# Mutational analysis of a minibinder against an archaeal TGS domain

The target was a TGS domain-containing protein from a Thermoplasmatales archaeon, and the sequence used may represent just one domain of it.

Target sequence: MKIQVKTLPENTIKEYSIQKSSTIEKLFKQMKLKPDAVIALRNNQPIPLTETLQENEEITIIKIASGG

The starting design was a helical minibinder of 91 residues.

Starting sequence: SKIKRFYRIFLKLIKAIEINPDVSFEKTRKFLEDELEPMGVSDDFIDDVMDLLREFVEEFKKIPDKNEETKTKIRNKYLDKLKNVIRKHFQ

Computed backbone of the complex, before any changes:
């Protein structure tokens, strides 16, 4: 299945192919993102690592600067 | 460290609110509960953190110019408030 991922602060959108029923955590692993350094949003609301992704949706990932 | 993780989770939520201050506090509380579950925090701690987030949303919406200086100032204010909440629950 396909999803659109918007990454901030870069403000880039990329398409990802993932397995059906994949979670946010699995997406982070595929993107090689540390879960502790990012937060995912759906419809501008935070979603937990256990949340299942939906086909053709847009997810926003905000990267948190280290040193915070 | 539990303390560093509290600050990271709070900062993640602050950054999400800066993108859209019109957040669902129900979904935000659920996110907090899920992120903090392994650490065994009390409902009272989660309540206090949610109170800070509600205050932040109200104050952030009132800022007329949301430049990086004003955003940094309000973040630091609420990080200081979080320090007091942490001290209340984790002497």
């Amino acid at each position: 299945m396909k999803i659109q991922v918007k990454t901030l602060p870069e403000n880039t959108i990329k398409e990802y192919s993932i397995q059906k029923s994949s979670t946010i955590e699995k997406l982070f692993k595929q993107m090689k993102l540390k879960p502790d350094a990012v937060i995912a949003l759906r419809n501008n609301q935070p979603i937990p690592l256990t949340e299942t992704l939906q086909e053709n949706e847009e997810i926003t990932i905000i990267k948190i600067a280290s040193g915070g | 460290s539990k303390i560093k993780r509290f600050y990271r989770i709070f900062l993640k939520l602050i950054k999400a609110i800066e993108i859209n201050p019109d957040v669902s506090f129900e979904k935000t509380r659920k996110f907090l509960e899920d992120e903090l579950e392994p650490m065994g925090v009390s409902d009272d701690f989660i309540d206090d953190v949610m109170d800070l987030l509600r205050e932040f949303v109200e104050e952030f919406k009132k800022i007329p110019d949301k430049n990086e200086e004003t955003k940094t100032k309000i973040r630091n204010k609420y990080l200081d408030k979080l320090k007091n909440v942490i001290r209340k629950h984790f002497q």

The site on the target centred on hydrophobic strand residues, including Leu8, Ile39, Leu41 and Ile62, with Ile64 just beyond. It also took in the helical Pro35 and Asp36 and a loop running from Asn44 to Thr50. The binder faced this surface with its first two helices and the loop between them.

All structures and binding changes described here were computed, not observed in experiments. Each mutant was built from, and compared with, the best design at that point, called the template.

## 1. E35M

E35M was predicted to be very harmful. Glu35, on the binder's second helix, had only grazed the target's Leu49, yet the methionine mutant could not be placed on the target with confidence. So slight a contact did not explain the loss, though the carboxylate may have mattered in ways the starting structure did not show.

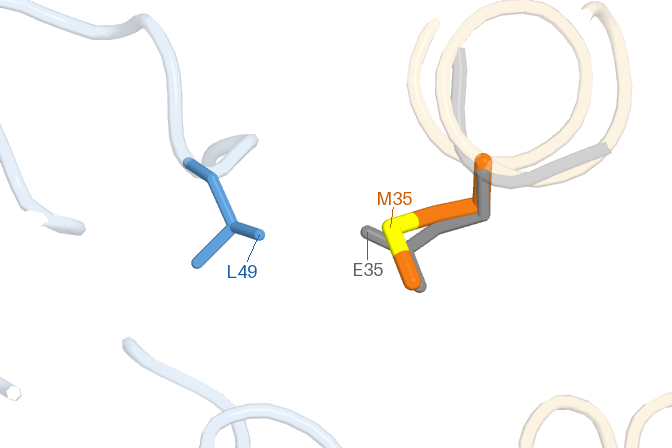
The binder's E35M near target Leu49, overlaid on the template's pose, with the old side chain gray, the new one orange and target residues blue, as in all close-ups. These views use one predicted model apiece and draw its polar contacts as dashes; the text follows the consensus of the predictions, so the two can differ.

## 2. R5P/A16L

This mutant was expected to be a much weaker binder. In the first helix, Arg5 had formed a salt bridge with the target's Asp36, while Ala16 lay at the edge of contact with its Leu41 and Ile62. No reliable complex emerged. Proline removes the charge and tends to disrupt helices, and leucine may have crowded the interface, but their effects were not separated.

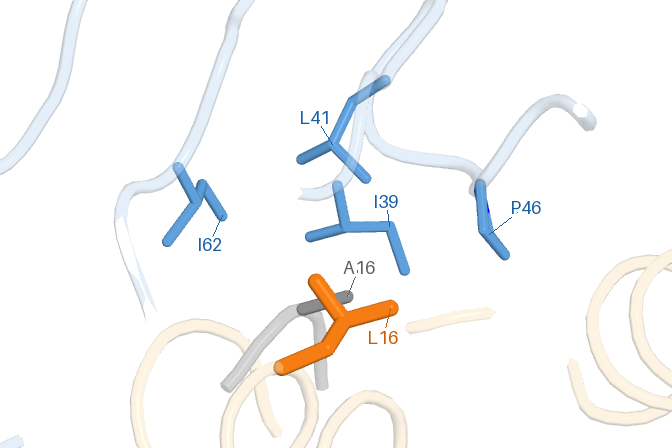
The binder's A16L among target Ile39, Leu41, Pro46 and Ile62.

## 3. K12V

On its own, K12V was predicted to be severely harmful. Lys12, in the first helix, had hydrogen-bonded to the target backbone at Pro35 and Val38 and rested against Asp36, Val38 and Ile39. With valine, the binding mode became uncertain. A short, branched hydrocarbon offers neither the reach of lysine nor its amino group, which probably accounted for the loss.

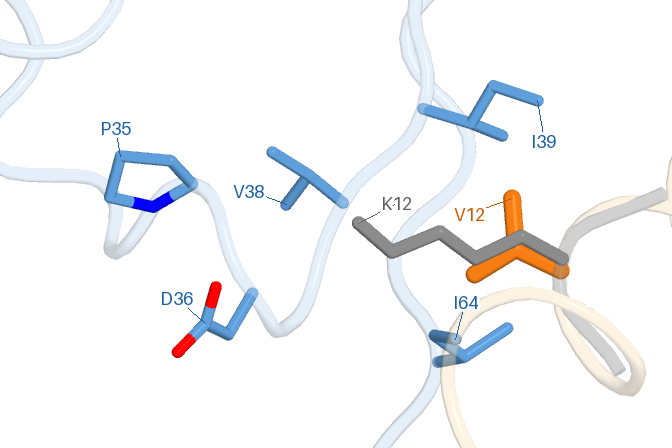
The binder's K12V with target Pro35, Asp36, Val38, Ile39 and Ile64.

## 4. I19H

The I19H mutant was expected to be a stronger binder and became the template. Ile19, at the end of the first helix, had touched the target's Leu8 and Ile62. Histidine kept those contacts, added Leu41 and formed a hydrogen bond with Asn44. Its ring seemed suited to this boundary between hydrophobic strands and a polar loop, offering a flat face to the former and a nitrogen to the latter.

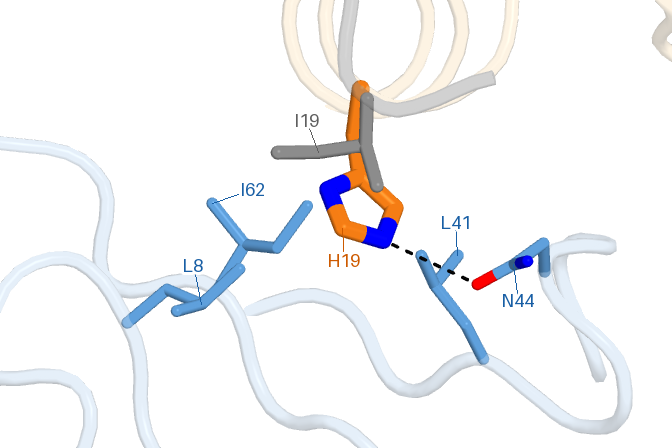
The binder's I19H with target Leu8, Leu41, Asn44 and Ile62.

## 5. H19N/F31M

Together, H19N and F31M were predicted to be highly harmful. The mutant, which had no dependable pose, lacked both the new histidine and the second helix's Phe31, whose ring had covered the target's Ile39, Pro46, Ile47 and Pro48. Asparagine can hydrogen-bond and methionine is hydrophobic, but neither supplies a broad, rigid ring. Either mutation could have been responsible.

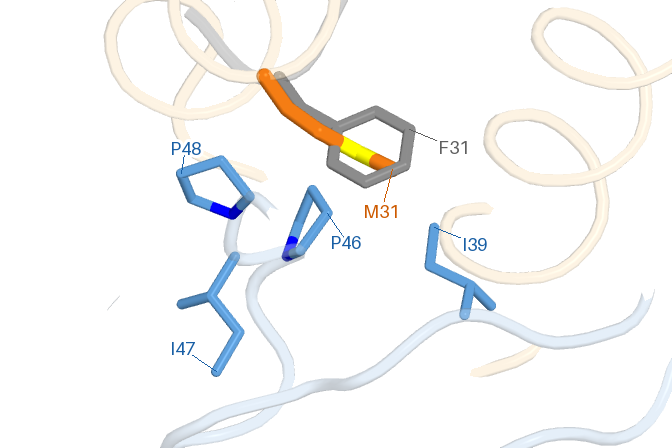
The binder's F31M facing target Ile39, Pro46, Ile47 and Pro48.

## 6. D34S/K62P

D34S/K62P was predicted to be helpful, and both mutations were carried forward. Serine, on the second helix, lay against the target's Pro48 just as aspartate had. Binder position 62, in a loop, had no lasting target contact as either lysine or proline. The contacts therefore left the gain unexplained. Removing a charge beside Pro48 or stiffening the binder's loop might have contributed.

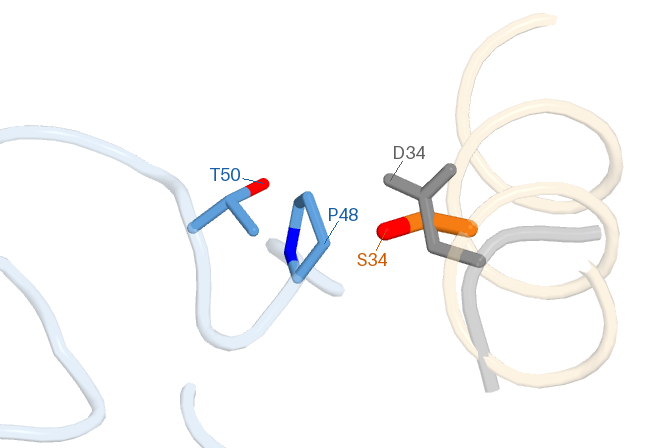
The binder's D34S beside target Pro48 and Thr50.

## 7. L11V/L13Y

A far weaker binder was expected from L11V/L13Y. In the first helix, Leu11 had met the target's Ile64 and Leu13 its Pro46, but the mutant's position on the target could not be established. Valine may have been too short and tyrosine too bulky to preserve these hydrophobic contacts.

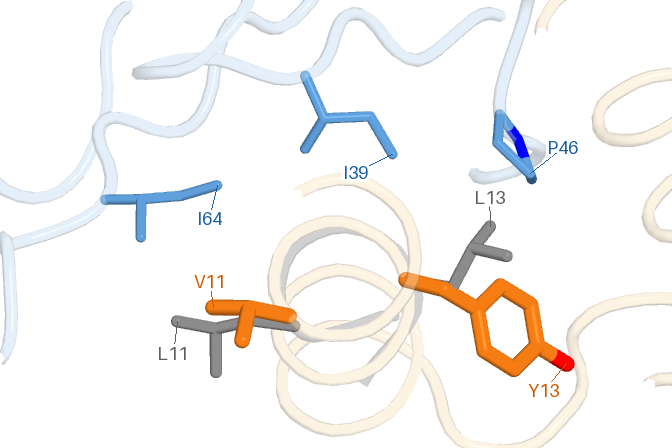
The binder's L11V/L13Y with target Ile39, Pro46 and Ile64.

## 8. A16L/H19V

The combination A16L/H19V was predicted to be strongly harmful. Leu16 made fuller contact than alanine had, reaching the target's Ile39, Leu41 and Pro46. Val19, however, retained only Ile62, giving up Leu8, Leu41 and the hydrogen bond to Asn44.

Elsewhere, the binder's Lys15 gained Ile62, but its Leu11 lost Ile64 and its Lys12 no longer lay against Val38 and Ile39. The larger Leu16 may have displaced the helix, although the loss of histidine could equally have driven the result.

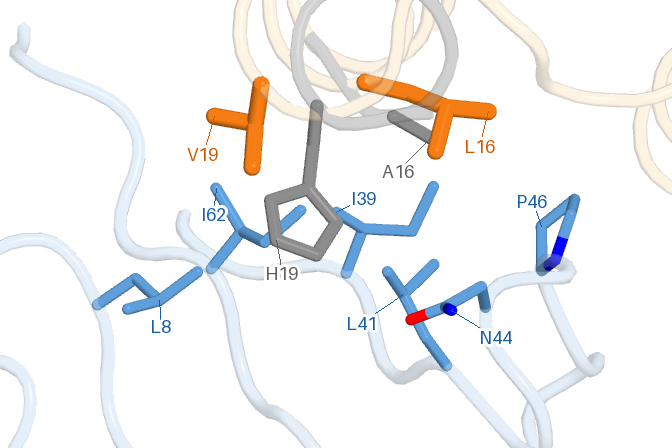
The binder's A16L/H19V with target Leu8, Ile39, Leu41, Asn44, Pro46 and Ile62.

## 9. K15E/F31K

K15E/F31K was expected to be a much weaker binder. Lys15, in the first helix, had leaned on the target's Ile64, and Phe31 on Ile39 and the Pro46–Pro48 stretch. No trustworthy complex was obtained. Glutamate brought a charge closer to the helix on a shorter chain, while lysine replaced a ring with a charged group over a nonpolar patch. Either change could plausibly have spoiled the packing.

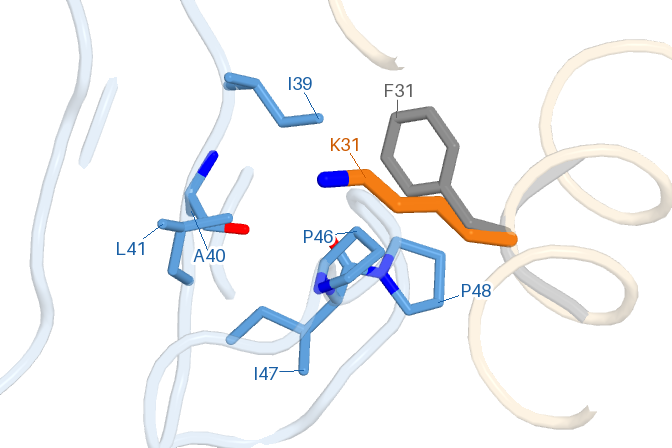
The binder's F31K, overlaid on the template's pose, with target Ile39, Ala40, Leu41, Pro46, Ile47 and Pro48.

## 10. T28S/F31Q

For T28S/F31Q, the predicted effect was very harmful. Thr28, on the second helix, had only brushed the target's Pro46, whereas Phe31 had been central to the interface. The mutant's placement was unreliable. Exchanging the ring for polar glutamine seemed a likelier cause than removing a methyl group, though neither mutation was tested alone.

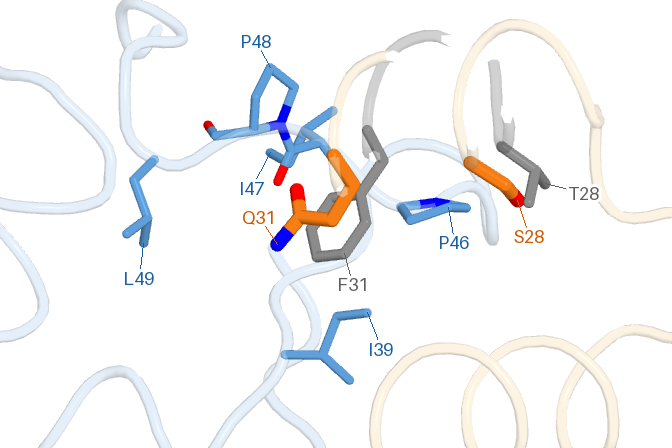
The binder's T28S/F31Q with target Ile39 and Pro46 through Leu49.

## 11. D22Y/E68Q

This pair was expected to give a weaker binder. Asp22, in the loop after the first helix, had made a backbone hydrogen bond with the target's Gln45, which Tyr22 scarcely reached. Binder position 68, in the fourth helix, stayed out of steady contact before and after. The binder's Glu35 gained a hydrogen bond to the backbone of target Leu49, but this did not offset the decline. Tyrosine may have altered the loop's shape, although E68Q could not be ruled out.

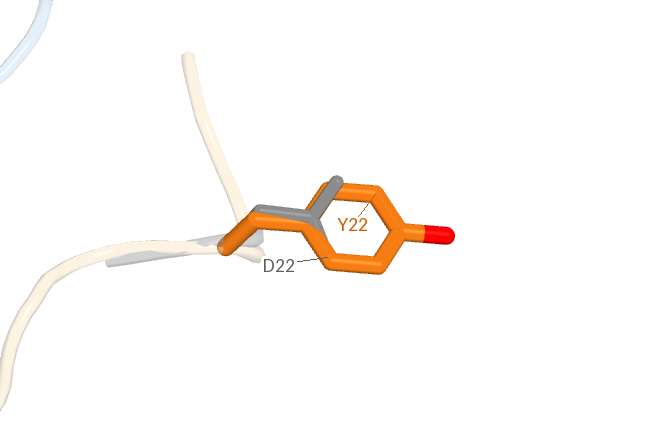
The binder's D22Y, shown without target residues.

## 12. R8H/L13I

R8H/L13I was predicted to be markedly harmful. His8, in the first helix, still touched the target's Asp36 but lost the salt bridge made by arginine, as might be anticipated for a shorter, mostly neutral side chain. Ile13 lost leucine's contact with the target's Pro46 and only skimmed Ile39. Both losses may have counted, and the second suggested that side-chain shape mattered even at equal size.

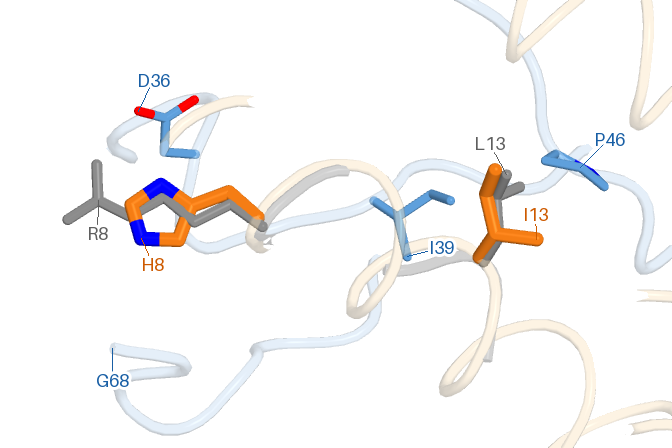
The binder's R8H/L13I with target Asp36, Ile39, Pro46 and Gly68.

## 13. L13F

The single mutant L13F was expected to be a far weaker binder. Leucine's contact with the target's Pro46 gave way to an ill-defined complex, so this position alone was enough to upset the prediction. Together with the tyrosine and isoleucine mutants, this suggested a snug space that fitted leucine better than a ring or a chain branching close to the backbone.

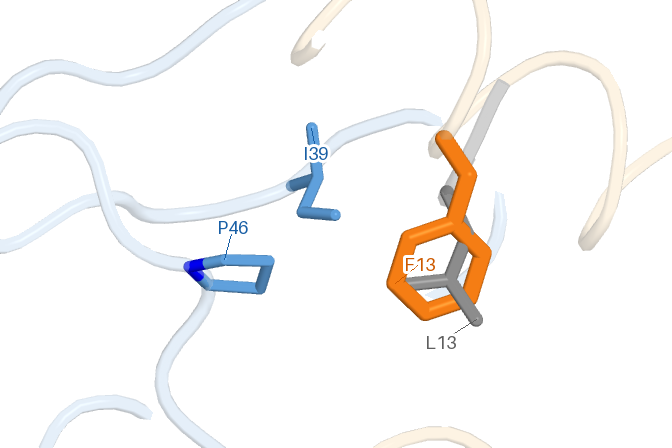
The binder's L13F near target Ile39 and Pro46.

## 14. K12I/K27Y

The predictions marked K12I/K27Y as severely harmful. In the template, Lys12 hydrogen-bonded to the backbone of the target's Pro35 and touched Asp36, Val38 and Ile39, while Lys27, on the second helix, rested on Gln45. The mutant had no settled binding mode. Isoleucine shares valine's branching and lack of a side-chain donor, so K12I may have sufficed, leaving the effect of K27Y unknown.

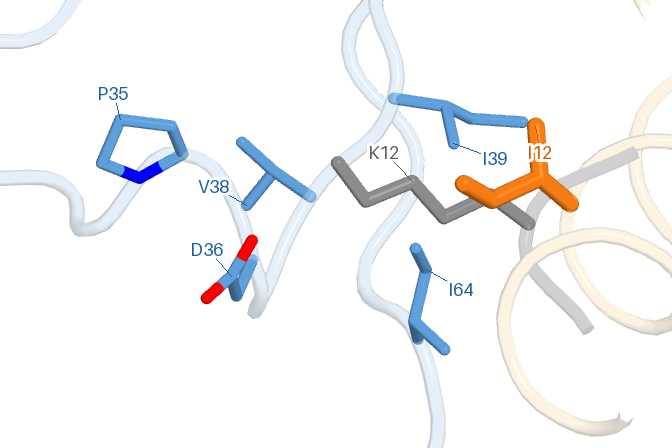
The binder's K12I with target Pro35, Asp36, Val38, Ile39 and Ile64.

## 15. K15Y/F31Y

With K15Y/F31Y, the design was expected to be a stronger binder, and it became the template. Tyr15 kept lysine's contact with the target's Ile64 and extended to Ile62, plausibly because a ring covers more hydrophobic surface. Tyr31 preserved phenylalanine's contacts with Ile39, Pro46, Ile47 and Pro48.

Further along the second helix, Ser34 gained a hydrogen bond to the target's Thr50, and Glu35 touched Pro48 and hydrogen-bonded to the Leu49 backbone. Meanwhile, the binder's Lys12 lost its packing against Val38, and Asp22 its bond with Gln45. The gain could not be assigned to either tyrosine individually.

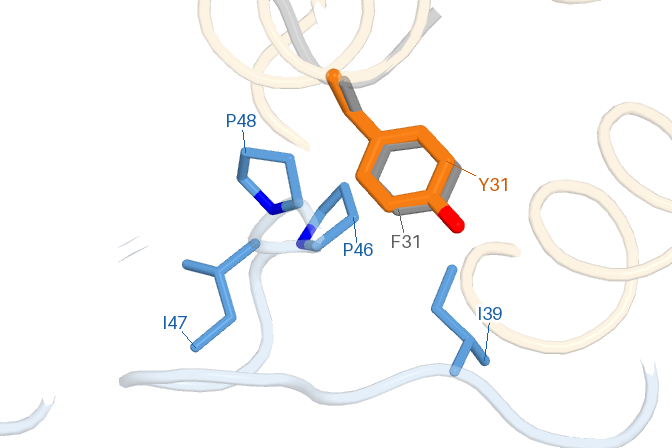
The binder's F31Y against target Ile39, Pro46, Ile47 and Pro48.

## 16. L11K/E35K

L11K/E35K was predicted to be very harmful. Leu11 had contacted the target's Ile64, while Glu35 had lain against Pro48 and Leu49 and bonded to the latter's backbone. No convincing complex remained. Lysine at position 11 put a charge into a hydrophobic contact, and at position 35 it removed a side-chain hydrogen-bond acceptor. The earlier E35M result fitted a need for that carboxylate.

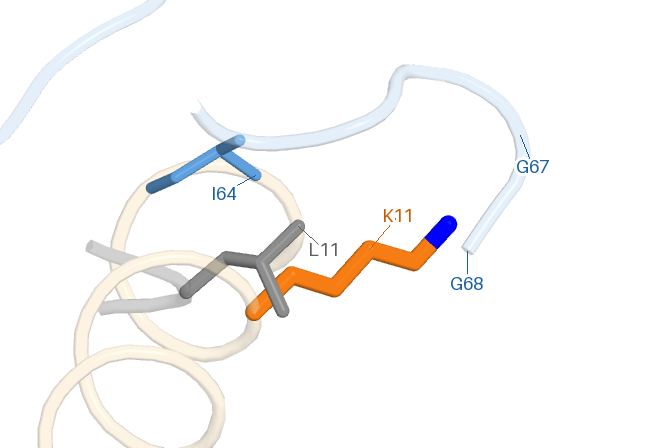
The binder's L11K with target Ile64, Gly67 and Gly68.

## 17. S24D

S24D was predicted to be harmless but offered no clear gain, so the template was kept. Like serine, aspartate at this loop position made a backbone hydrogen bond with the target's Gln45. It also packed against that residue, and the binder's Asp22 recovered its own bond to it. An interaction made through the backbone probably depended little on which small polar side chain was present.

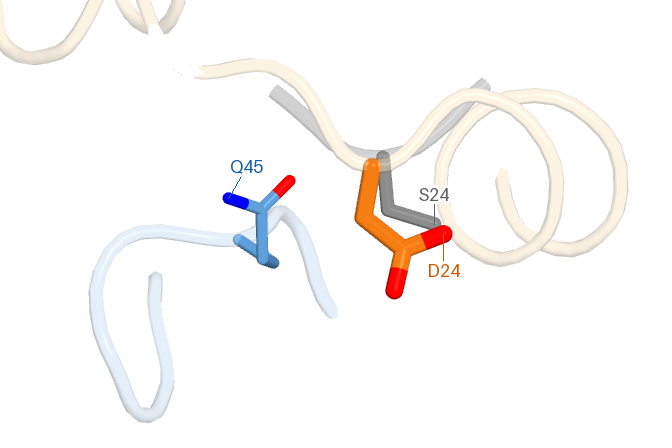
The binder's S24D next to target Gln45.

## 18. S24D/K73R

The S24D/K73R mutant was expected to bind about as well as the template and was not adopted. Asp24 and Asp22 engaged the target's Gln45 as in the preceding mutant. Binder position 73, in the fourth helix, had no persistent target contact with either side chain, so this charge-preserving exchange appeared harmless too.

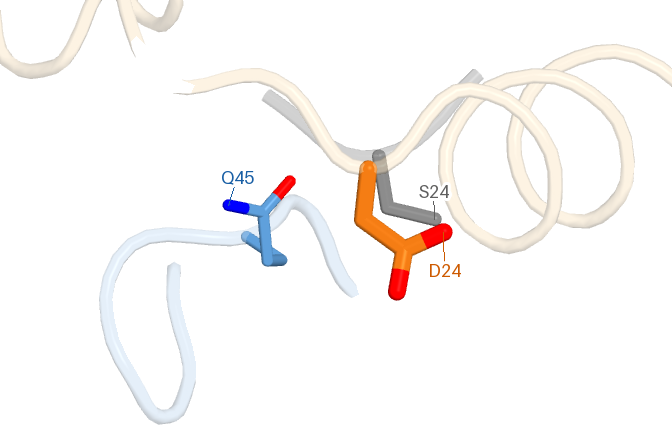
The S24D mutation of the double mutant, with target Gln45.

## The resulting design and the target's preferences

The best design was mutant 15, carrying K15Y/I19H/F31Y/D34S/K62P. It was expected to be a much stronger binder than the starting design, and its interface was predicted with confidence.

Final sequence: SKIKRFYRIFLKLIYAIEHNPDVSFEKTRKYLESELEPMGVSDDFIDDVMDLLREFVEEFKPIPDKNEETKTKIRNKYLDKLKNVIRKHFQ

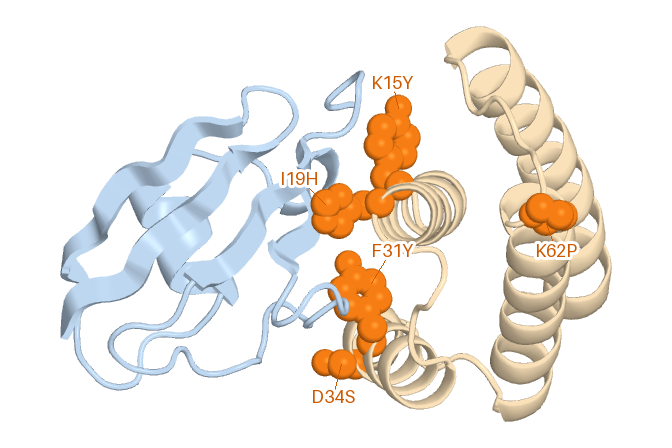
The whole final complex, with the target pale blue, the binder pale orange and side chains that differ from the start as orange spheres.

On the binder's first helix, the predictions favored arginines at positions 5 and 8 facing the target's Asp36, and a long hydrogen-bond donor, Lys12, reaching the backbone of Pro35 and Val38. They also favored leucines at positions 11 and 13 against the target's Ile64 and Pro46, and a small residue at 16. Rings suited the target's strands, with Tyr15 over Ile62 and Ile64, and His19 linking Leu8, Leu41 and Ile62 to Asn44.

On the second helix, they favored an aromatic residue at position 31 over the target's Ile39 and Pro46–Pro48, followed by Ser34 and Glu35 to hydrogen-bond with Thr50 and the Leu49 backbone. In the binder's connecting loop, position 24 accepted serine or aspartate beside target Gln45.

The predictions argued against branched hydrophobic residues at binder position 12, rings or isoleucine at 13, methionine or lysine at 35, and the loss of the rings at 19 and 31. The evidence was firmest at positions 12, 13, 19 and 35, where single mutants clearly changed the outcome, and more tentative where mutations came only in pairs.